Target, a bacterial DUF86 domain-containing protein: MVFKRESIEDRLMKLDQALKVLEEYKSISWDKYQADIKIQWIIERGFIIIAEMVFDIGAHILSSIYREYCDEYEEIIKGVAGKQIISQNLAKGLEGFGGFRNVLIHEYVKLDAKKVYDALTAKLDILERFKKEIAEWVAKQG

Starting antibody Fv, with VH and VL each numbered sequentially: VH: EVQLVESGGGLVQPGGSLRLSCAASGFTISDGYVHWVRKAPGKGLEWVARIYATLKLIRYADSVKGRFTISADTSKNTAYLQMNSLRAEDTAVYYCSRGGVIPPRYMAYWGQGTLVTVSS VL: DIQMTQSPSSLSASVGDRVTITCRASQDIDDYLAWYQEKPGKAPKLLIYSADSLQSGVPSRFSGSRSGTDFTLTISSLQPEDFATYYCQQTDEVPFTFGQGTKVEIK

Modelled complex:
Amino acid sequence: MVFKRESIEDRLMKLDQALKVLEEYKSISWDKYQADIKIQWIIERGFIIIAEMVFDIGAHILSSIYREYCDEYEEIIKGVAGKQIISQNLAKGLEGFGGFRNVLIHEYVKLDAKKVYDALTAKLDILERFKKEIAEWVAKQG
Amino acid sequence: EVQLVESGGGLVQPGGSLRLSCAASGFTISDGYVHWVRKAPGKGLEWVARIYATLKLIRYADSVKGRFTISADTSKNTAYLQMNSLRAEDTAVYYCSRGGVIPPRYMAYWGQGTLVTVSS
Amino acid sequence: DIQMTQSPSSLSASVGDRVTITCRASQDIDDYLAWYQEKPGKAPKLLIYSADSLQSGVPSRFSGSRSGTDFTLTISSLQPEDFATYYCQQTDEVPFTFGQGTKVEIK
């Protein structure tokens, strides 16, 4: 697989769009969140998109530049941090996001609405930082 | 409705400068790629530059690198092309364009163009 | 840079004719290929994206196809409003280069 800056940029655009949608809801109260399934679906879909873009970006960089193929989310985050593509502090802040992704995608019946709400209020800043650090890295690649 | 309106074209001497504007409505200009494309008299289309302002991602064609600067002002919802050290071969109608949300990379929305004439 | 070689440079055709325009990429560009129509004094109009996907509002007589690095725009039955210049563009990697154009003229 050949590294394509444009593939990263496409995924950064999807990530940016999803984060902007979630940011509109960042100040929502728990009471309003739990009462409105349409808002829950918007936020859940936003996190699914974010999680897939983070996974796909990391996997592409590792496979196309370093020929490293990771099956697990945490391996991907550790790998790109080890290559200094993202900071170690950012990698540490993303711990546990792999488990959250797995529930959203593979175990939706087990999804706890309170955990999604807590992620909305607590995790957007770290995900914004991932977007920023990848955008800075990709801008240097050409 | 998505709209793009270019302005700032005109007649300029070789070595001169000109700033083109691309005013956007119906979308936020910094939240995606905006491109400049030009068409010289008797010639085809040439991609010039692009910017994704929120991500700070900018690229230029080799023919304009070092002379042109693309930028965006989110508060005015406007992109700019600052053209310095202008040459006769920069004479063209300049278009700004924006891709749709899905799929990206394709120029689905175009302004009407603004003419730049570089002549002694 | 990816070179886009477009042929023919021009053609003459009658209303009702089937018209075929070809574009060859200098390397694999996957399906990152668009077709545009340009008329004098007007901005280019996107016809086809992703090699074979018809843009909204474009008549179904326009179609695109891909075979490896060869791309084709077909107009199944040419109409009076289709006399224009047509460009392909690759969007696989920057710079997003255009073909040289094909002018379709009335016979």

All structures and binding outcomes here are predictions, with no experimental measurements behind them.

## Mutant 1

VH L55F + R59P greatly worsened predicted binding relative to the starting design, the first baseline. In CDR-H2, VH Leu55 had rested against target Leu12, Lys131 and Ala135, and the bulkier phenylalanine traded Ala135 for Met13. VH Pro59 lost the arginine's contact with target Arg5 and, lacking a backbone NH, may have disturbed its own strand.

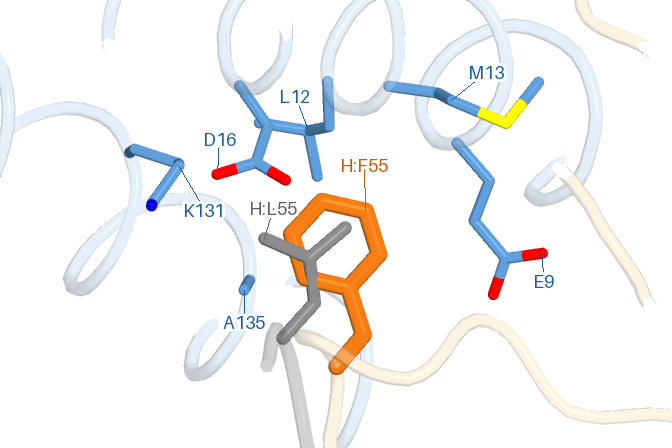
VH L55F near target Leu12, Met13, Lys131 and Ala135, with the old side chain gray, the new one orange and target residues blue. Each close-up shows one of several predicted models, with close polar atoms joined by dashes; the text counts only contacts that most of the models share.

## Mutant 2

Against the baseline, VH D31Q + R50H + R59D was predicted to be weaker. Salt bridges from VH Asp31 to target Lys20 and from VH Arg50 to target Glu9 disappeared. VH Asp59 paired with target Arg5 but brought a negative charge close to Glu9, probably a poor exchange.

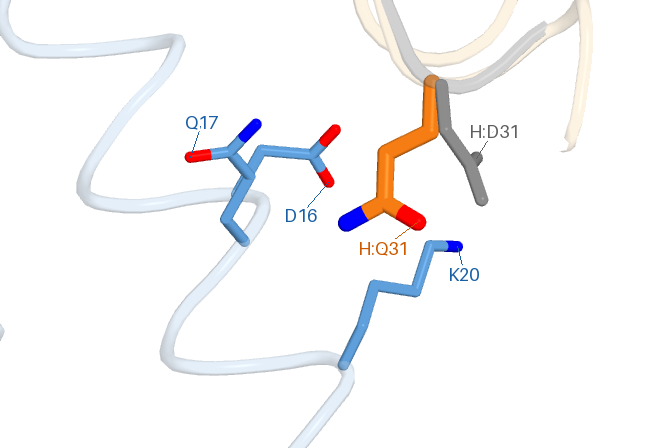
VH D31Q with target Asp16, Gln17 and Lys20.

## Mutant 3

VH T54L + L57I + I58L read as a loss in predicted affinity. VH Ile57 still met target Glu9 but no longer reached Ala139, perhaps because isoleucine branches nearer the backbone. The leucines at VH 54 and 58 only grazed the target, like the residues they replaced.

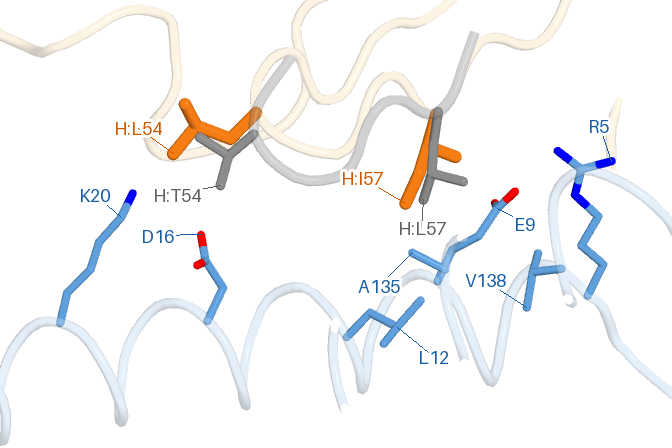
VH L57I and T54L with target Glu9, Leu12, Asp16 and Lys20.

## Mutant 4

The VH T54K + VH R59Y + VL Y32I mutant looked like a worse binder than the baseline when modelled. VH Lys54 gained a salt bridge to target Asp16 but sat near the like charge of Lys131. VH Tyr59 only brushed target Arg5, and VL Ile32 lost a faint contact with target Asp10. Elsewhere, CDR-L3 lost bonds to target Lys4 and Glu6, although other contacts with Glu6 formed.

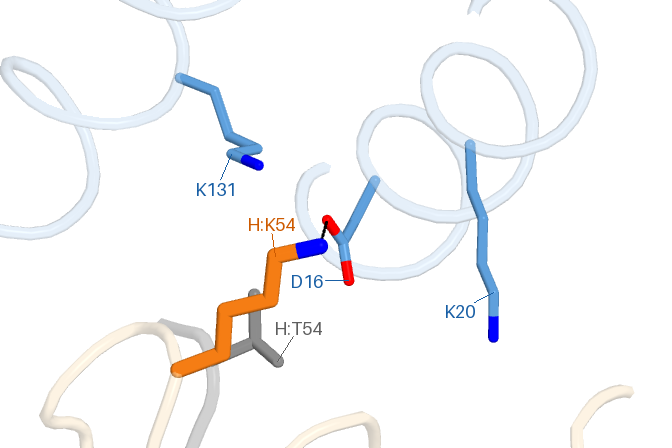
VH T54K with target Asp16, Lys20 and Lys131.

## Mutant 5

VH T54R + VH L55Y + VL F96M sharply worsened predicted binding. The antibody could not be placed reliably, so no new contacts were available to explain the result. Possibly VH Tyr55 fitted poorly into the leucine's site, or nearby target Lys20 and Lys131 repelled VH Arg54.

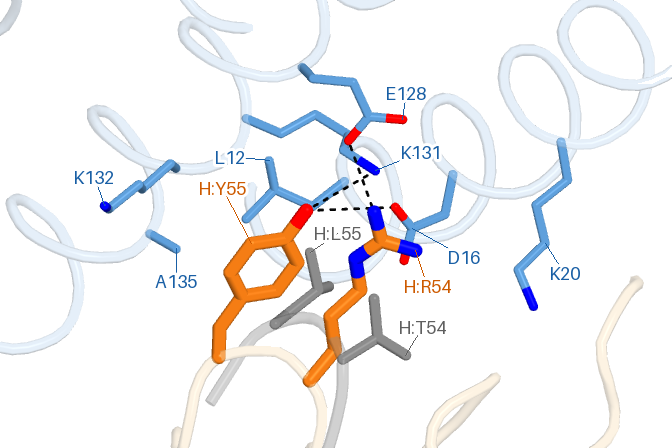
VH L55Y and T54R with target Leu12, Asp16, Lys20 and Lys131.

## Mutant 6

Compared with the baseline, VH A53P + I102T + P104G was predicted to be stronger. In CDR-H3, VH Ile102 had only skimmed target Lys14, whereas threonine lay against it and formed a hydrogen bond, as suits a hydroxyl beside an amino group. VH Gly104 gave up most of the proline's contact with target Met13, and VH Pro53 made no lasting contact. The threonine was a plausible contributor, though changes in loop flexibility could also have mattered. All three substitutions entered the baseline.

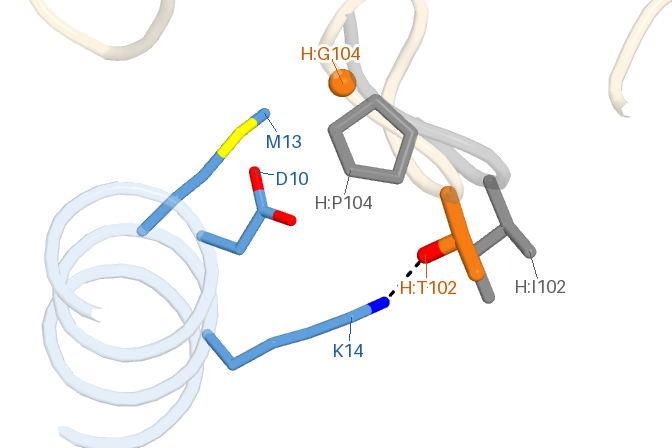
VH I102T and P104G with target Asp10, Met13 and Lys14.

## Mutant 7

VH V101P + VL E93V read as a gain in predicted affinity. Both positions had been at the fringe of the interface. Now the backbone of VH Pro101 accepted a hydrogen bond from target Gln17, and VL Val93 settled against target Glu6. Proline may have steadied CDR-H3, while a neutral valine probably suited that acidic neighbour better than glutamate had. Both substitutions were carried forward.

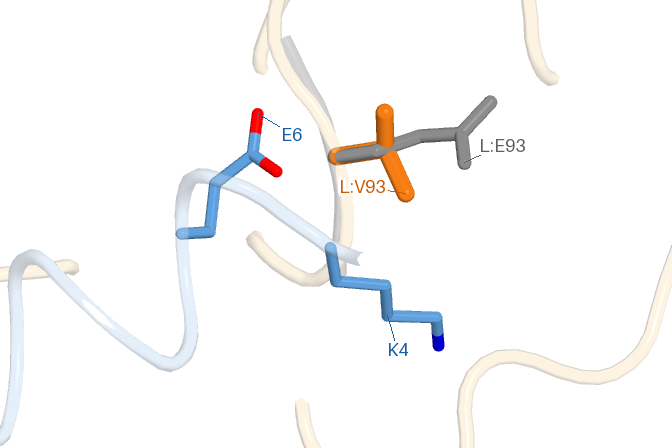
VL E93V with target Lys4 and Glu6.

## Mutant 8

The VH Y52W + VH T54H + VL V93H mutant looked far worse than the baseline in predicted binding. VH Trp52 added contact with target Leu12 but lost the tyrosine's hydrogen bond to Asp16. VH Thr54 had by now acquired a hydrogen bond to target Lys20, which histidine exchanged for one to Lys131. VL His93 added a bond to target Glu6, apparently too little to compensate.

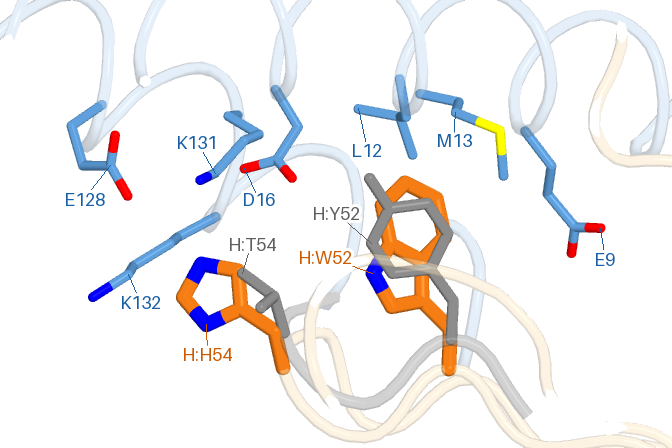
VH Y52W and T54H with target Leu12, Met13, Asp16 and Lys131.

## Mutant 9

VH Y52F + L57F greatly weakened computed binding. Without the hydroxyl, VH Phe52 kept target Met13 but lost both packing and hydrogen bonding with Asp16. VH Phe57 spread onto target Leu12, Ala135 and Val138 while leaving Ala139. As in mutant 8, the missing Asp16 bond was a likely cause, though never tested alone.

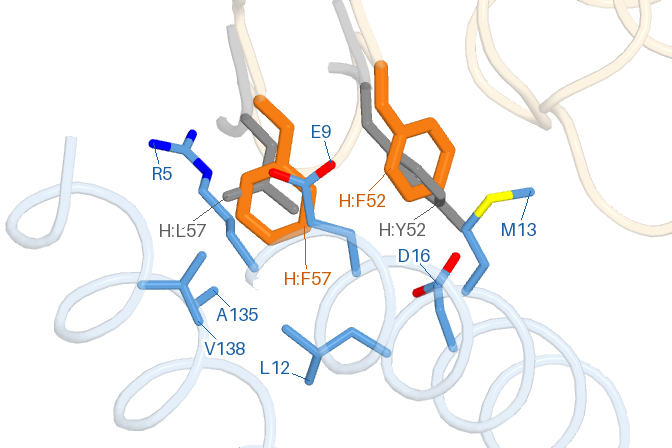
VH L57F and Y52F with target Leu12, Met13, Asp16, Ala135 and Val138.

## Mutant 10

Set against the baseline, VH T54I + R59T came out weaker in prediction. Nonpolar VH Ile54 could not keep the hydrogen bond to target Lys20. In this baseline VH Arg59 lay along target Arg5 and formed a salt bridge with Glu6, while the shorter threonine retained only a glancing contact with Arg5.

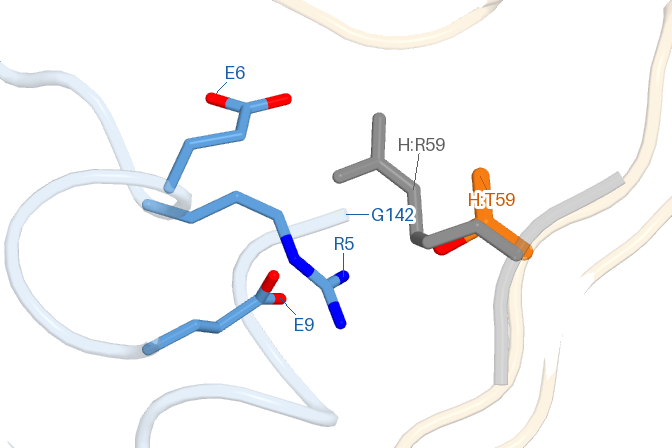
VH R59T with target Arg5, Glu6 and Glu9.

## Mutant 11

For VH G32L + T54E + T102Q, the expected result was a loss in affinity. VH Gln102 lost the threonine's contact with target Lys14, and VH Leu32 added bulk with no closer hold on target Met13. VH Glu54 formed a salt bridge with target Lys20, though it also approached the negative Asp16.

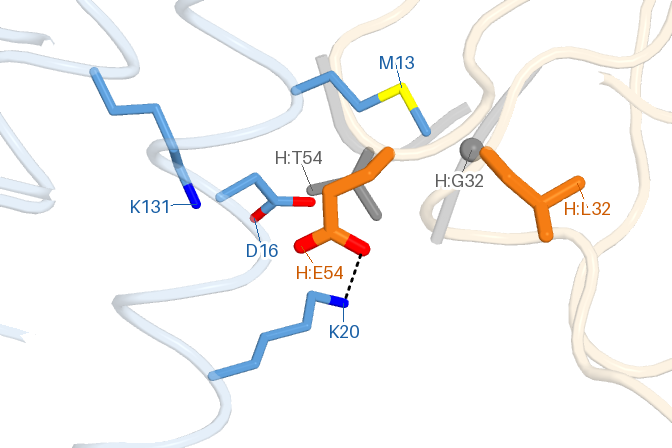
VH T54E and G32L with target Met13, Asp16 and Lys20.

## Mutant 12

The VH I29V + Y33W + T54D mutant looked like a better binder than the baseline when modelled. VH Trp33 replaced a hydrogen bond to target Glu9 with packing from its larger ring, and VH Val29 stayed off the interface. VH Asp54 turned the hydrogen bond to target Lys20 into a salt bridge, despite nearby Asp16. VH Arg59 also gained a salt bridge to target Glu9.

VH Glu54 had made the same pairing in mutant 11, so the Lys20 bridge alone did not explain the gain. Aspartate's shorter reach or the accompanying substitutions may have made the difference. All three joined the baseline.

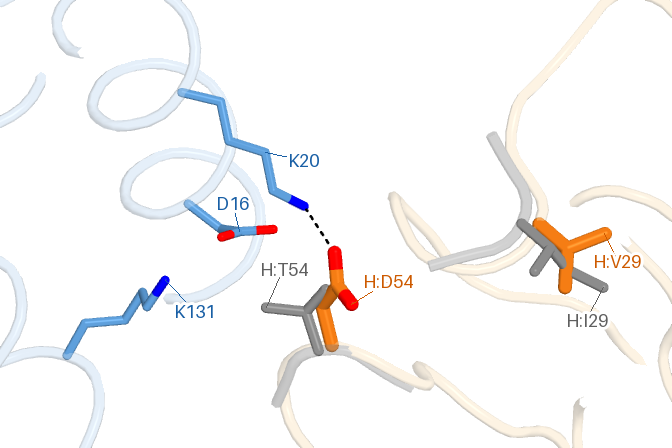
VH T54D and I29V with target Asp16, Lys20 and Lys131.

## Mutant 13

VH D31Q + Y52T + T102E made predicted binding much worse. VH Gln31 lost the salt bridge to target Lys20, and the small VH Thr52 kept target Met13 but no longer reached Asp16. Despite its complementary charge, VH Glu102 hardly met target Lys14.

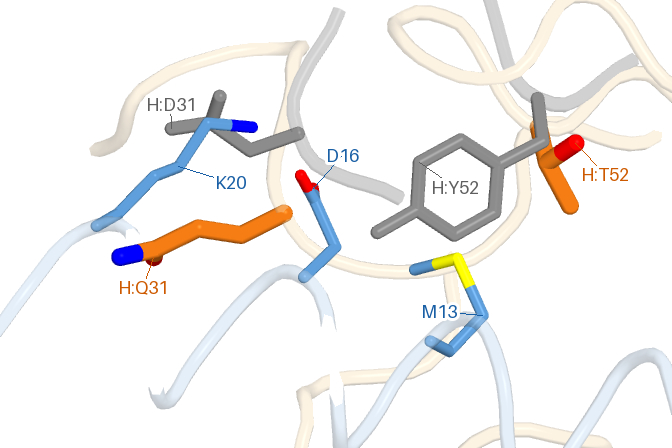
VH Y52T and D31Q with target Met13, Asp16 and Lys20.

## Mutant 14

Relative to the baseline, VH L55Q + L57K + R59E was predicted to be far weaker. No dependable binding arrangement emerged, leaving only the old contacts as a guide. Polar side chains replaced leucines that had touched target Leu12 and Ala139, and the charge reversal at VH 59 probably turned attraction to target Glu6 and Glu9 into repulsion.

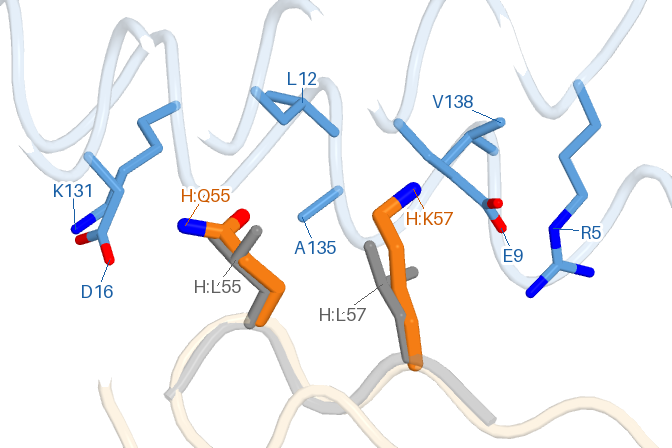
VH L55Q and L57K, overlaid on the baseline pose, with target Glu9, Leu12, Asp16 and Lys131.

## Mutant 15

VH L55V + R59Q + R105N read as a large loss in predicted affinity. Again the complex was too uncertain to interpret. The substitutions shortened VH Leu55 and removed the charges that had paired VH Arg59 with target Glu6 and Glu9, and VH Arg105 with target Asp10. Any of these could have contributed.

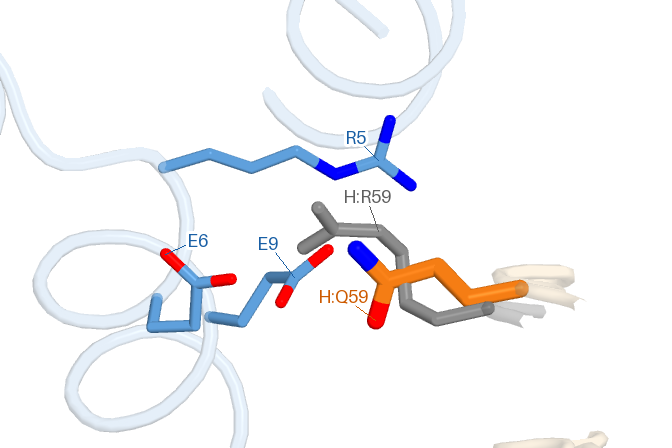
VH R59Q with target Arg5, Glu6 and Glu9.

## Final design

Mutant 12 was the best overall, with much better predicted binding than the start and a confidently modelled interface. It carried VH I29V + Y33W + A53P + T54D + V101P + I102T + P104G and VL E93V.

Final sequence: VH: EVQLVESGGGLVQPGGSLRLSCAASGFTVSDGWVHWVRKAPGKGLEWVARIYPDLKLIRYADSVKGRFTISADTSKNTAYLQMNSLRAEDTAVYYCSRGGPTPGRYMAYWGQGTLVTVSS VL: DIQMTQSPSSLSASVGDRVTITCRASQDIDDYLAWYQEKPGKAPKLLIYSADSLQSGVPSRFSGSRSGTDFTLTISSLQPEDFATYYCQQTDVVPFTFGQGTKVEIK

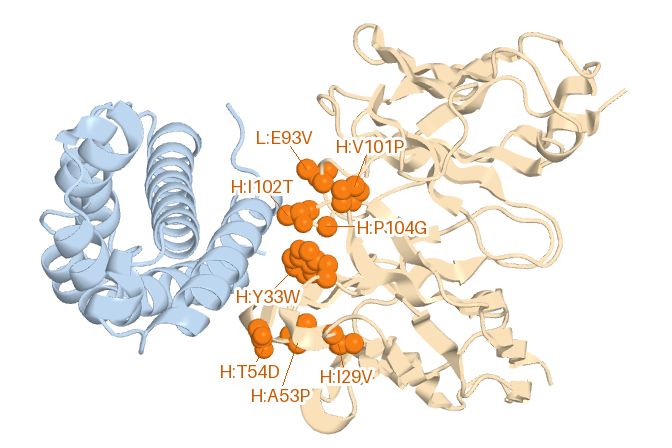
The final complex, with the target pale blue, the binder pale orange and side chains that differ from the start as orange spheres.

## What the target wants

Substitutions always came in groups, so preferences at single positions are inferences. The predictions favored matching the charges along the target's N-terminal helix. Arginines at VH 50, 59 and 105 faced its acidic Glu6, Glu9 and Asp10. On either side, aspartates at VH 31 and 54 paired with target Lys20, and VL Asp92 with target Lys4.

They also favored tyrosine at VH 52, covering target Met13 and bonding to Asp16, and leucines at VH 55 and 57 against target Leu12, Lys131 and Ala139. The gains came with VH Trp33 on target Glu9, proline at VH 101, a small polar VH Thr102 beside target Lys14, and a small nonpolar VL Val93 on target Lys4 and Glu6.

The predictions argued against removing the interface arginines, losing the bond from VH Tyr52, or changing the shape or polarity of the two leucines. Mutants with basic or hydrophobic residues at VH 54, or longer polar ones at VH 102, were also consistently predicted to bind worse.